Designing a nanobody against a DUF4314 domain-containing protein

The target was a DUF4314 domain-containing protein from a Planctomycetaceae bacterium, with the sequence: MAKRKAKPSSGDRVVMRDGATMPEFDSLPIGGWSGMVMEVQGRGAAQKIILEWDAATLDKMPAEYQAHCESQGLFHGYACIPLDDVELGED

The starting binder was a nanobody of 119 residues: EVQLVESGGGVVQPGGSLRLSCAASGSVSSNYVMAWYRQAPGKQRELVALILGPDYTFSADSVKGRFTISRVNAKDTVYLQMNSLRPEDTALYYCYMKQYGDGRLLDYWGQGTLVTVSS

This is the structural model for those sequences.
């Protein structure tokens, strides 16, 4: 039976695919990190999501990444991730 | 505790401009984002614009090119410059903050400022 993937939209829970890495911090694997979609931007292969990480992800997030975000004036609780690295999570 | 105070709402004709401001006070941490949401009558509250960092902002497709979010970090203040206003922009505009504290994300909402675009 063929399985269809719906594209994520605002309010959906999502999980990062195995092999995904954090943009601008390429050595950091983020496979299995999860959160809620705030917005989807762009079109086609350039689509990205803005998401808020959930509590489980924040609990395991490396302090090194949090410090990096602070040094750049970025909020580590949100992220902008290529749509291709994201799967719909269970509700 | 954080308080968010909005100002700048009002009545304006189509094609006009308004600038909303929001000042945060109280126990504001060094690790937060600020945003603008809006809610028109009978509609869901929607994200309008978000400032993630010095050179990193987001605007909803419906306002892209017309609305610009900016932040003055020294004052914990965010602005929304609204140009080329249309009747469909009529809504209650809410300031929003998410901050990291006590190991958790905490969210705060202003009471809203009304923008009415009508001829």
């Amino acid at each position: 039976m063929a399985k269809r993937k719906a594209k994520p939209s605002s309010g959906d829970r999502v999980v990062m695919r195995d092999g995904a890495t954090m943009p601008e911090f390429d050595s950091l694997p983020i496979g299995g990190w999860s959160g809620m979609v705030m917005e989807v931007q762009g079109r086609g292969a350039a689509q990205k999501i803005i998401l808020e990480w959930d509590a489980a992800t924040l609990d395991k997030m490396p302090a090194e990444y949090q410090a990096h975000c602070e040094s750049q004036g970025l909020f580590h609780g949100y992220a902008c991730i290529p749509l291709d690295d994201v799967e719909l999570g269970e509700d | 505790e954080v308080q968010l105070v909005e100002s700048g709402g009002g009545v304006v004709q189509p094609g006009g401009s308004l600038r909303l401001s929001c000042a945060a006070s109280g126990s504001v941490s060094s690790n937060y984002v600020m945003a603008w949401y809006r809610q028109a009558p009978g509609k869901q509250r929607e994200l309008v614009a978000l400032i993630l960092g010095p050179d990193y902002t987001f605007s909803a497709d419906s306002v892209k090119g017309r609305f610009t979010i900016s932040r003055v970090n020294a004052k914990d203040t965010v602005y929304l410059q609204m140009n080329s206003l249309r009747p469909e922009d009529t809504a209650l505009y809410y300031c929003y903050m998410k901050q990291y504290g006590d190991g958790r994300l905490l969210d705060y909402w202003g009471q809203g400022t009304l923008v009415t675009v009508s001829s």

Residues are numbered sequentially along each chain, not by an antibody scheme. The site combined a target loop, running from Gly73 to His76, with strand residues including Glu39, Gln41, Ile50, Glu52, Tyr78 and Cys80. It thus offered aromatic and aliphatic surface alongside acidic side chains. The nanobody's CDR1 and CDR3 loops gathered around target Phe75, while CDR2 lay mostly against the strands.

Each step mutated the best design so far, called the reference. All structures and outcomes came from computation, and none was measured in an experiment.

In step 1, Gly101→Arg likely lost on predicted binding against the reference, and was dropped. Neither residue made a steady contact with the target from this CDR3 position. Binder Tyr96 gained a hydrogen bond to target Tyr78, so the contacts did not explain the loss.

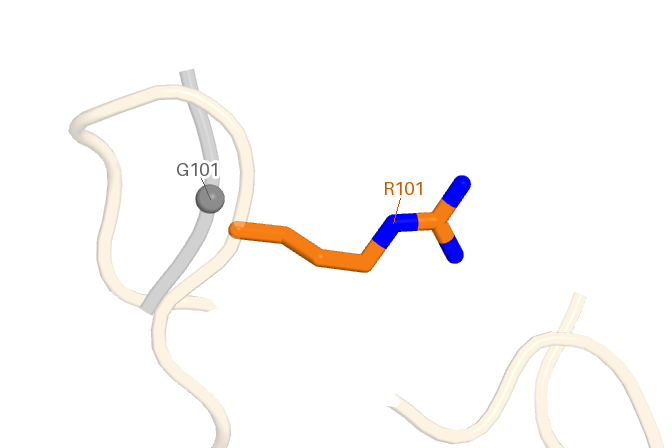
Gly101→Arg, with the old side chain gray and the new one orange; target residues, blue in close-ups, are too distant to be drawn here. The close-ups each come from a single predicted structure, whose polar contacts are dashed; the description keeps to bonds found in a majority of the models.

In step 2, the modelled interaction of the Tyr32→Phe variant lost a great deal of strength. Tyr32 in CDR1 had only grazed target Phe75, yet without its hydroxyl the nanobody could not be placed reliably on the target. The hydroxyl may have helped to shape the binder's own loop. Tyrosine stayed.

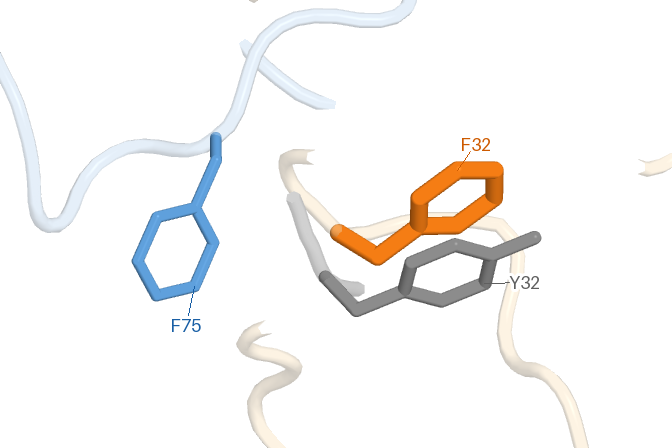
Tyr32→Phe, shown with target Phe75.

Step 3 combined Tyr56→Phe and Leu105→Ser, and the variant was predicted to bind far more weakly than the reference. Binder Tyr56 had rested on target Cys80, and binder Leu105 on target Glu52, Leu58 and Phe75. No convincing complex emerged afterwards, and both mutations were discarded. A small polar serine may have removed useful hydrophobic cover, but the paired change left the cause open.

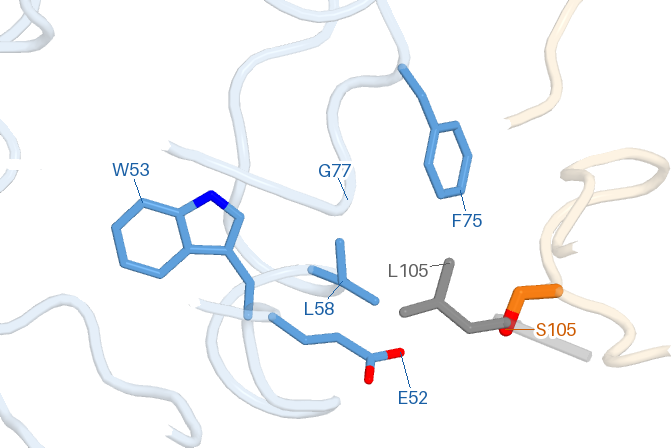
Leu105→Ser among target Glu52, Trp53, Leu58, Phe75 and Gly77.

Following Phe58→Val in step 4, the target was expected to be bound better. The CDR2 phenylalanine had lain against target Glu39, Gln41 and Ile50. Valine kept the contacts with Gln41 and Ile50, while binder Leu47 now met target Glu39. A compact side chain perhaps suited this partly polar patch better than a bulky ring. The variant became the reference.

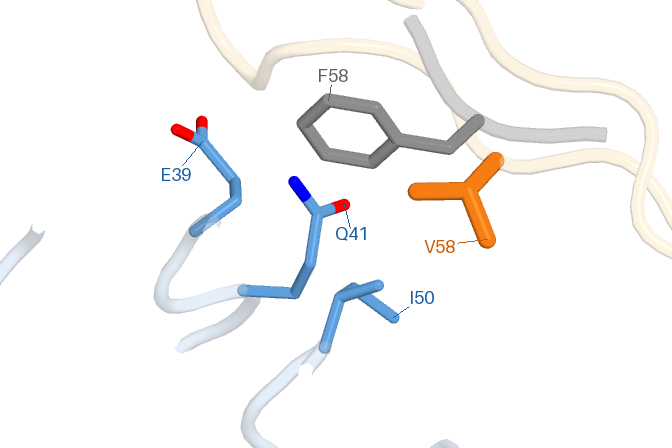
Phe58→Val beside target Glu39, Gln41 and Ile50.

In step 5, the computed complex with the Asn31→Pro variant held much less tightly than the reference. Asn31 in CDR1 had touched target Phe75, whereas the proline variant found no dependable binding position and was set aside. Proline restricts the backbone and lacks asparagine's polar amide, and either difference could have mattered.

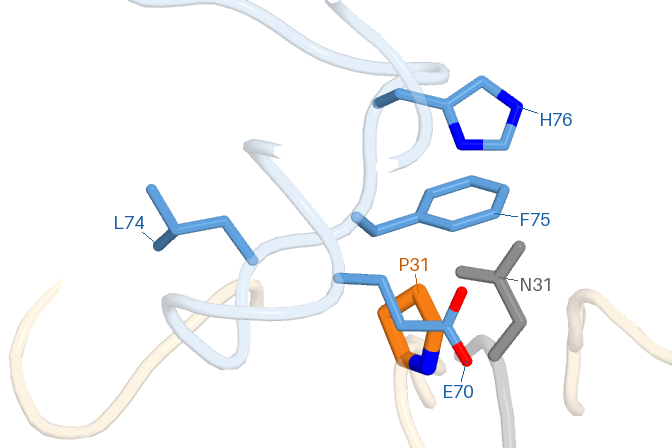
Asn31→Pro with target Glu70, Leu74, Phe75 and His76.

When Leu52→Ile and Leu105→Thr were applied in step 6, predicted binding weakened sharply. Binder Leu52 had sat against target Tyr78, and binder Leu105 against target Glu52, Leu58 and Phe75. The new arrangement was too uncertain to interpret. Both replacements branch at the beta carbon, next to the backbone, but this step could not separate their effects. Neither was kept.

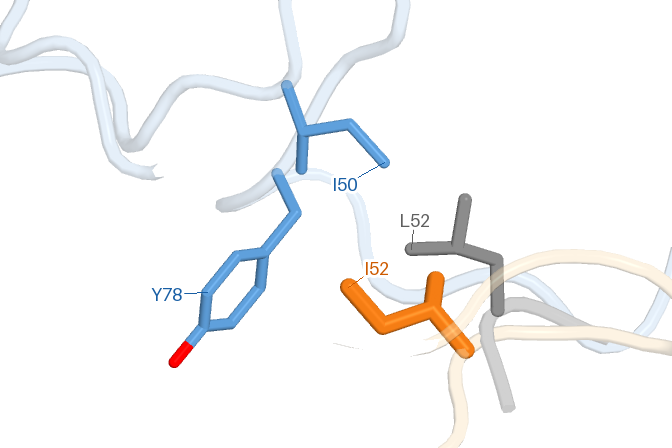
Leu52→Ile near target Ile50 and Tyr78.

In step 7, Tyr100→Glu likely lost to the reference on computed binding. The CDR3 tyrosine had packed against target Phe75 and His76, and glutamate exchanged that packing for a hydrogen bond to His76. The polar link apparently did not repay the loss of a broad aromatic face, so tyrosine was retained.

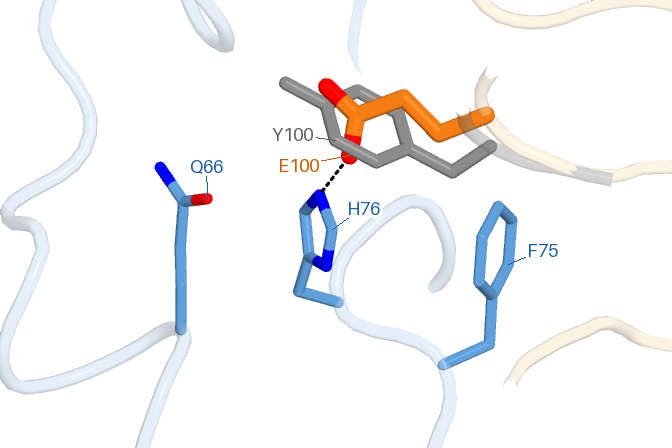
Tyr100→Glu with target Gln66, Phe75 and His76.

In step 8, the Ser59→Gln variant kept about the same predicted strength as the reference. Both residues hydrogen-bonded to target Gln41 through the binder's backbone, which probably explained why the side chain mattered little. The reference remained unchanged.

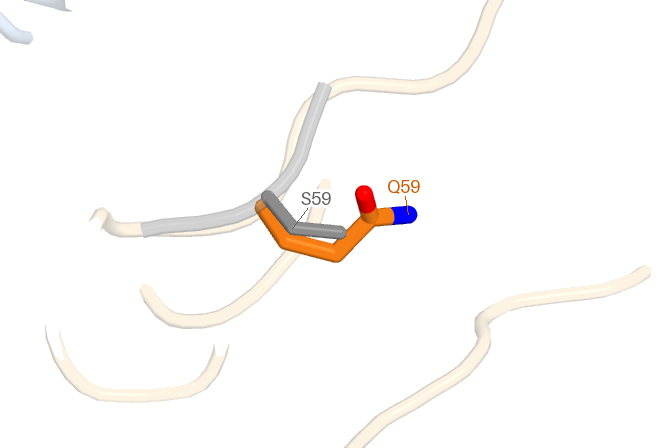
Ser59→Gln, with no target residue near enough to be drawn.

Step 9 made Leu52→Ile alone, and the variant was modelled as a far weaker binder. Isoleucine still touched target Tyr78, but the surrounding contacts shifted. Binder Thr57 gained a backbone hydrogen bond to target Gln41, binder Lys64 formed a salt bridge with target Glu39, and binder Val58 traded target Gln41 for Glu39. Binder Leu47 and Pro54 lost their contacts with target Glu39 and Gly73, respectively.

Branching near the backbone may have changed how CDR2 was seated. The mutation was rejected, and it was sufficient to produce a loss like that of step 6, leaving the effect of threonine at binder position 105 unknown.

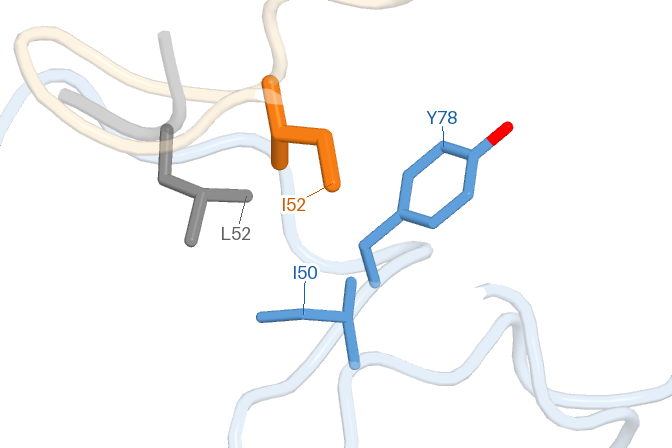
Leu52→Ile as a single mutation, with target Ile50 and Tyr78.

After Asn31→Met in step 10, the target was expected to be bound much worse than by the reference. Asparagine had contacted target Phe75, but the methionine variant gave no trustworthy complex. Since flexible methionine fared poorly just as rigid proline had, the position seemed to favor asparagine's short, polar side chain, which stayed.

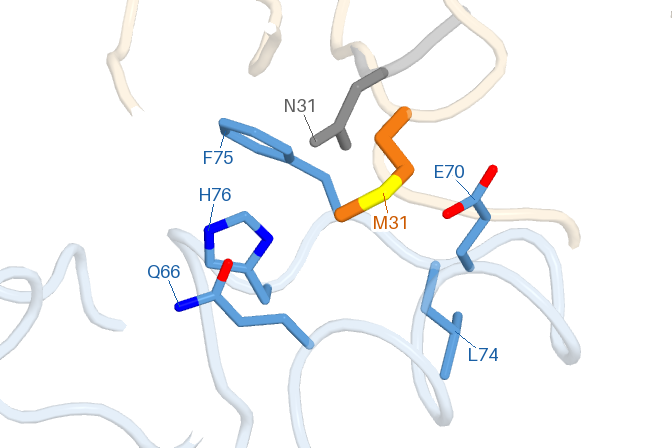
Asn31→Met amid target Gln66, Glu70, Leu74, Phe75 and His76.

In step 11, the complex with the Leu52→Phe variant was predicted to hold more tightly. Where leucine had reached only target Tyr78, phenylalanine also reached Ile50 and Ala79, and its backbone hydrogen-bonded to the backbone of target Phe75. The larger, flat side chain plausibly filled this hydrophobic patch more completely.

Elsewhere, binder Ser30 met target Glu70, and binder Asn31 and Tyr56 gained hydrogen bonds to the target's His76 backbone and Glu24, respectively. Binder Leu47, Pro54 and Val58 parted from target Glu39, Gly73 and Gln41, in that order. Phe52 joined Val58 in the new reference.

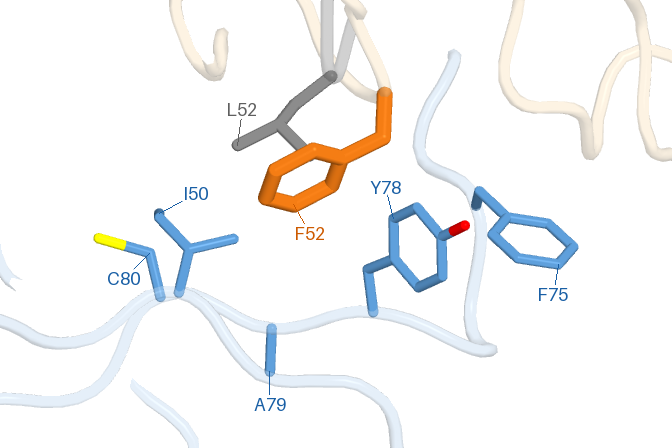
Leu52→Phe with target Ile50, Phe75, Tyr78, Ala79 and Cys80.

When Phe52→Val was applied in step 12, the modelled hold on the target weakened greatly. The ring that had spanned target Ile50, Tyr78 and Ala79 was gone, and no reliable binding arrangement remained. Valine is both small and beta-branched, so the result agreed with the explanation suggested by isoleucine. Phenylalanine was kept.

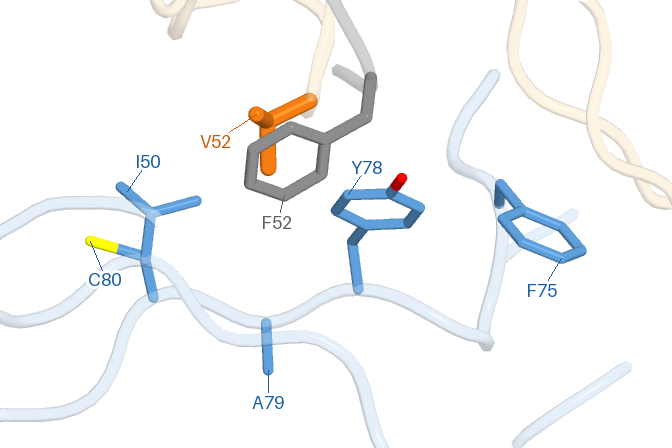
Phe52→Val with target Ile50, Phe75, Tyr78, Ala79 and Cys80.

In step 13, Lys98→Trp likely lost heavily on predicted binding. The CDR3 lysine had formed a salt bridge with target Glu52 while lying against target Phe75. With tryptophan, the nanobody could not be positioned with confidence. Loss of the positive charge, the added bulk, or both could have been responsible, and the reference stood.

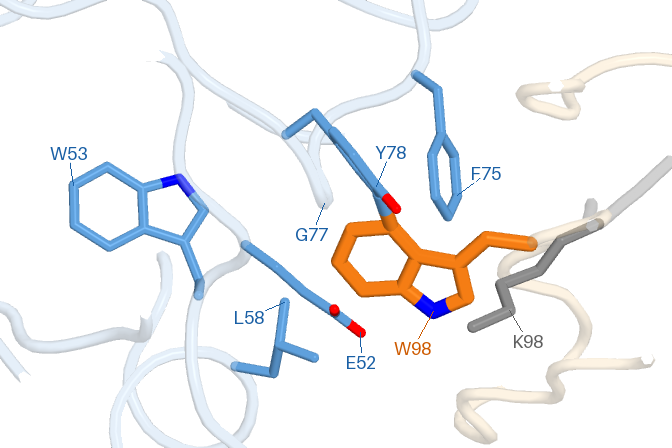
Lys98→Trp among target Glu52, Trp53, Leu58, Phe75, Gly77 and Tyr78.

Step 14 paired Val33→Ala with Tyr56→Met, and the computed interaction gained strength over the reference. Alanine in CDR1 preserved valine's contacts with target Phe75 and Tyr78. Methionine in CDR2 stayed on target Cys80, but gave up tyrosine's packing against target Glu24 and Leu74 and its hydrogen bond to Glu24. Binder Phe52 now reached target Leu74, and binder Ser30 hydrogen-bonded to target Glu70, while binder Asn31 lost its bond to the target's His76 backbone.

Slimmer side chains may have let the loops settle more comfortably, although neither mutation could be credited alone. Both were carried forward.

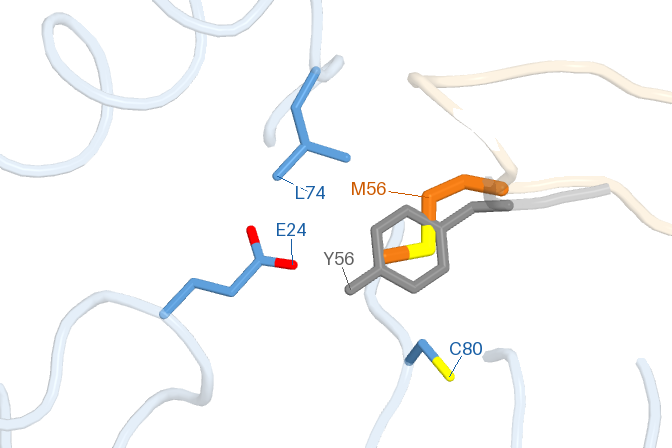
Tyr56→Met beside target Glu24, Leu74 and Cys80.

In step 15, the Ser30→Arg variant and the reference were predicted to bind about equally. Arginine still lay against target Glu70 but lacked serine's hydrogen bond to it. Placing a positive charge near this acid produced no salt bridge, and serine remained.

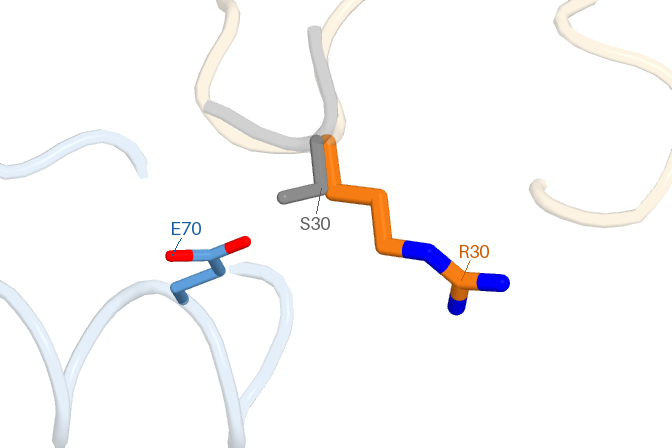
Ser30→Arg next to target Glu70.

Following Phe52→Leu in step 16, the target was expected to be bound less well. Leucine preserved the backbone hydrogen bond with target Phe75 but lost the packing against target Ile50, Leu74, Tyr78 and Ala79. Binder Ser30 also left target Glu70, and binder Leu50 left target Met38. New contacts from binder Leu47, Pro54 and Met56 to target Glu39, Gly73 and Leu74, respectively, did not compensate. This suggested that the ring's packing mattered beyond the backbone bond, and Phe52 was retained.

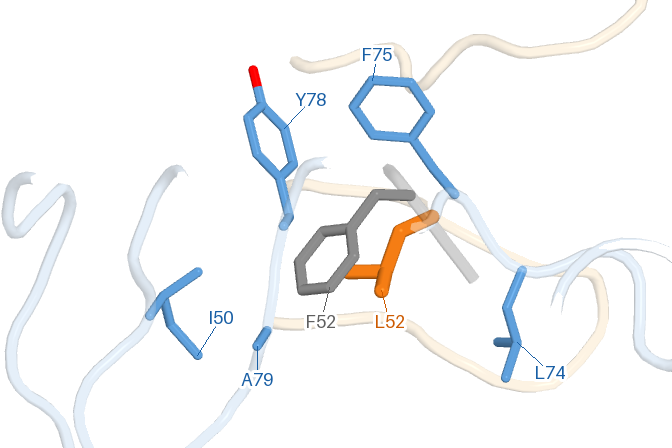
Phe52→Leu with target Ile50, Leu74, Phe75, Tyr78 and Ala79.

The best design overall was the one from step 14, carrying Val33→Ala, Leu52→Phe, Tyr56→Met and Phe58→Val. It was predicted to bind far better than the starting nanobody, with a confidently modelled interface.

Its sequence was: EVQLVESGGGVVQPGGSLRLSCAASGSVSSNYAMAWYRQAPGKQRELVALIFGPDMTVSADSVKGRFTISRVNAKDTVYLQMNSLRPEDTALYYCYMKQYGDGRLLDYWGQGTLVTVSS

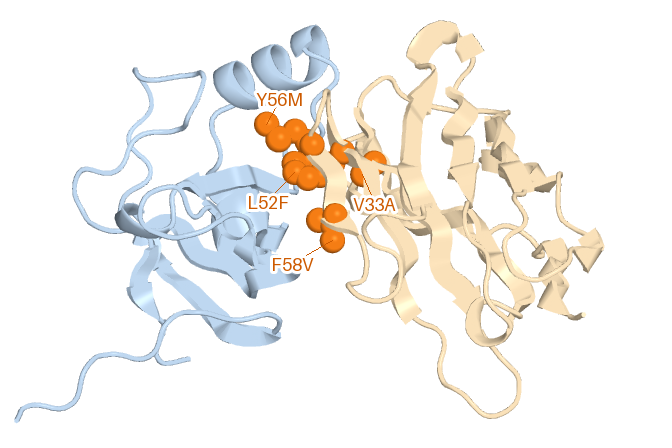
The whole final complex, with the target pale blue, the binder pale orange and the side chains that differ from the start as orange spheres.

Taken together, the predictions favored a binder that covered the hydrophobic surface around target Phe75 and Tyr78. The clearest preference was for phenylalanine at binder position 52, supported by packing from binder Ala33, Leu50 and Leu105. Tyrosine at binder position 100 lay against target His76, and lysine at 98 paired with target Glu52. Less bulk was favored in places, with valine at binder position 58 and, as a pair, alanine at 33 and methionine at 56. Polar links completed the interface, joining binder Ser30, Asn31, Thr57, Lys64 and Arg71 to target Glu70, His76, Gln41, Glu39 and Gly73, respectively.

The predictions disfavored beta-branched residues at binder position 52, proline or methionine at 31, loss of the hydroxyl at 32, tryptophan at 98, glutamate at 100 and arginine at 101. Small polar residues at 105 remained suspect, but were never tested alone. On this target, a well-fitted side chain generally appeared to be worth more than an extra polar contact.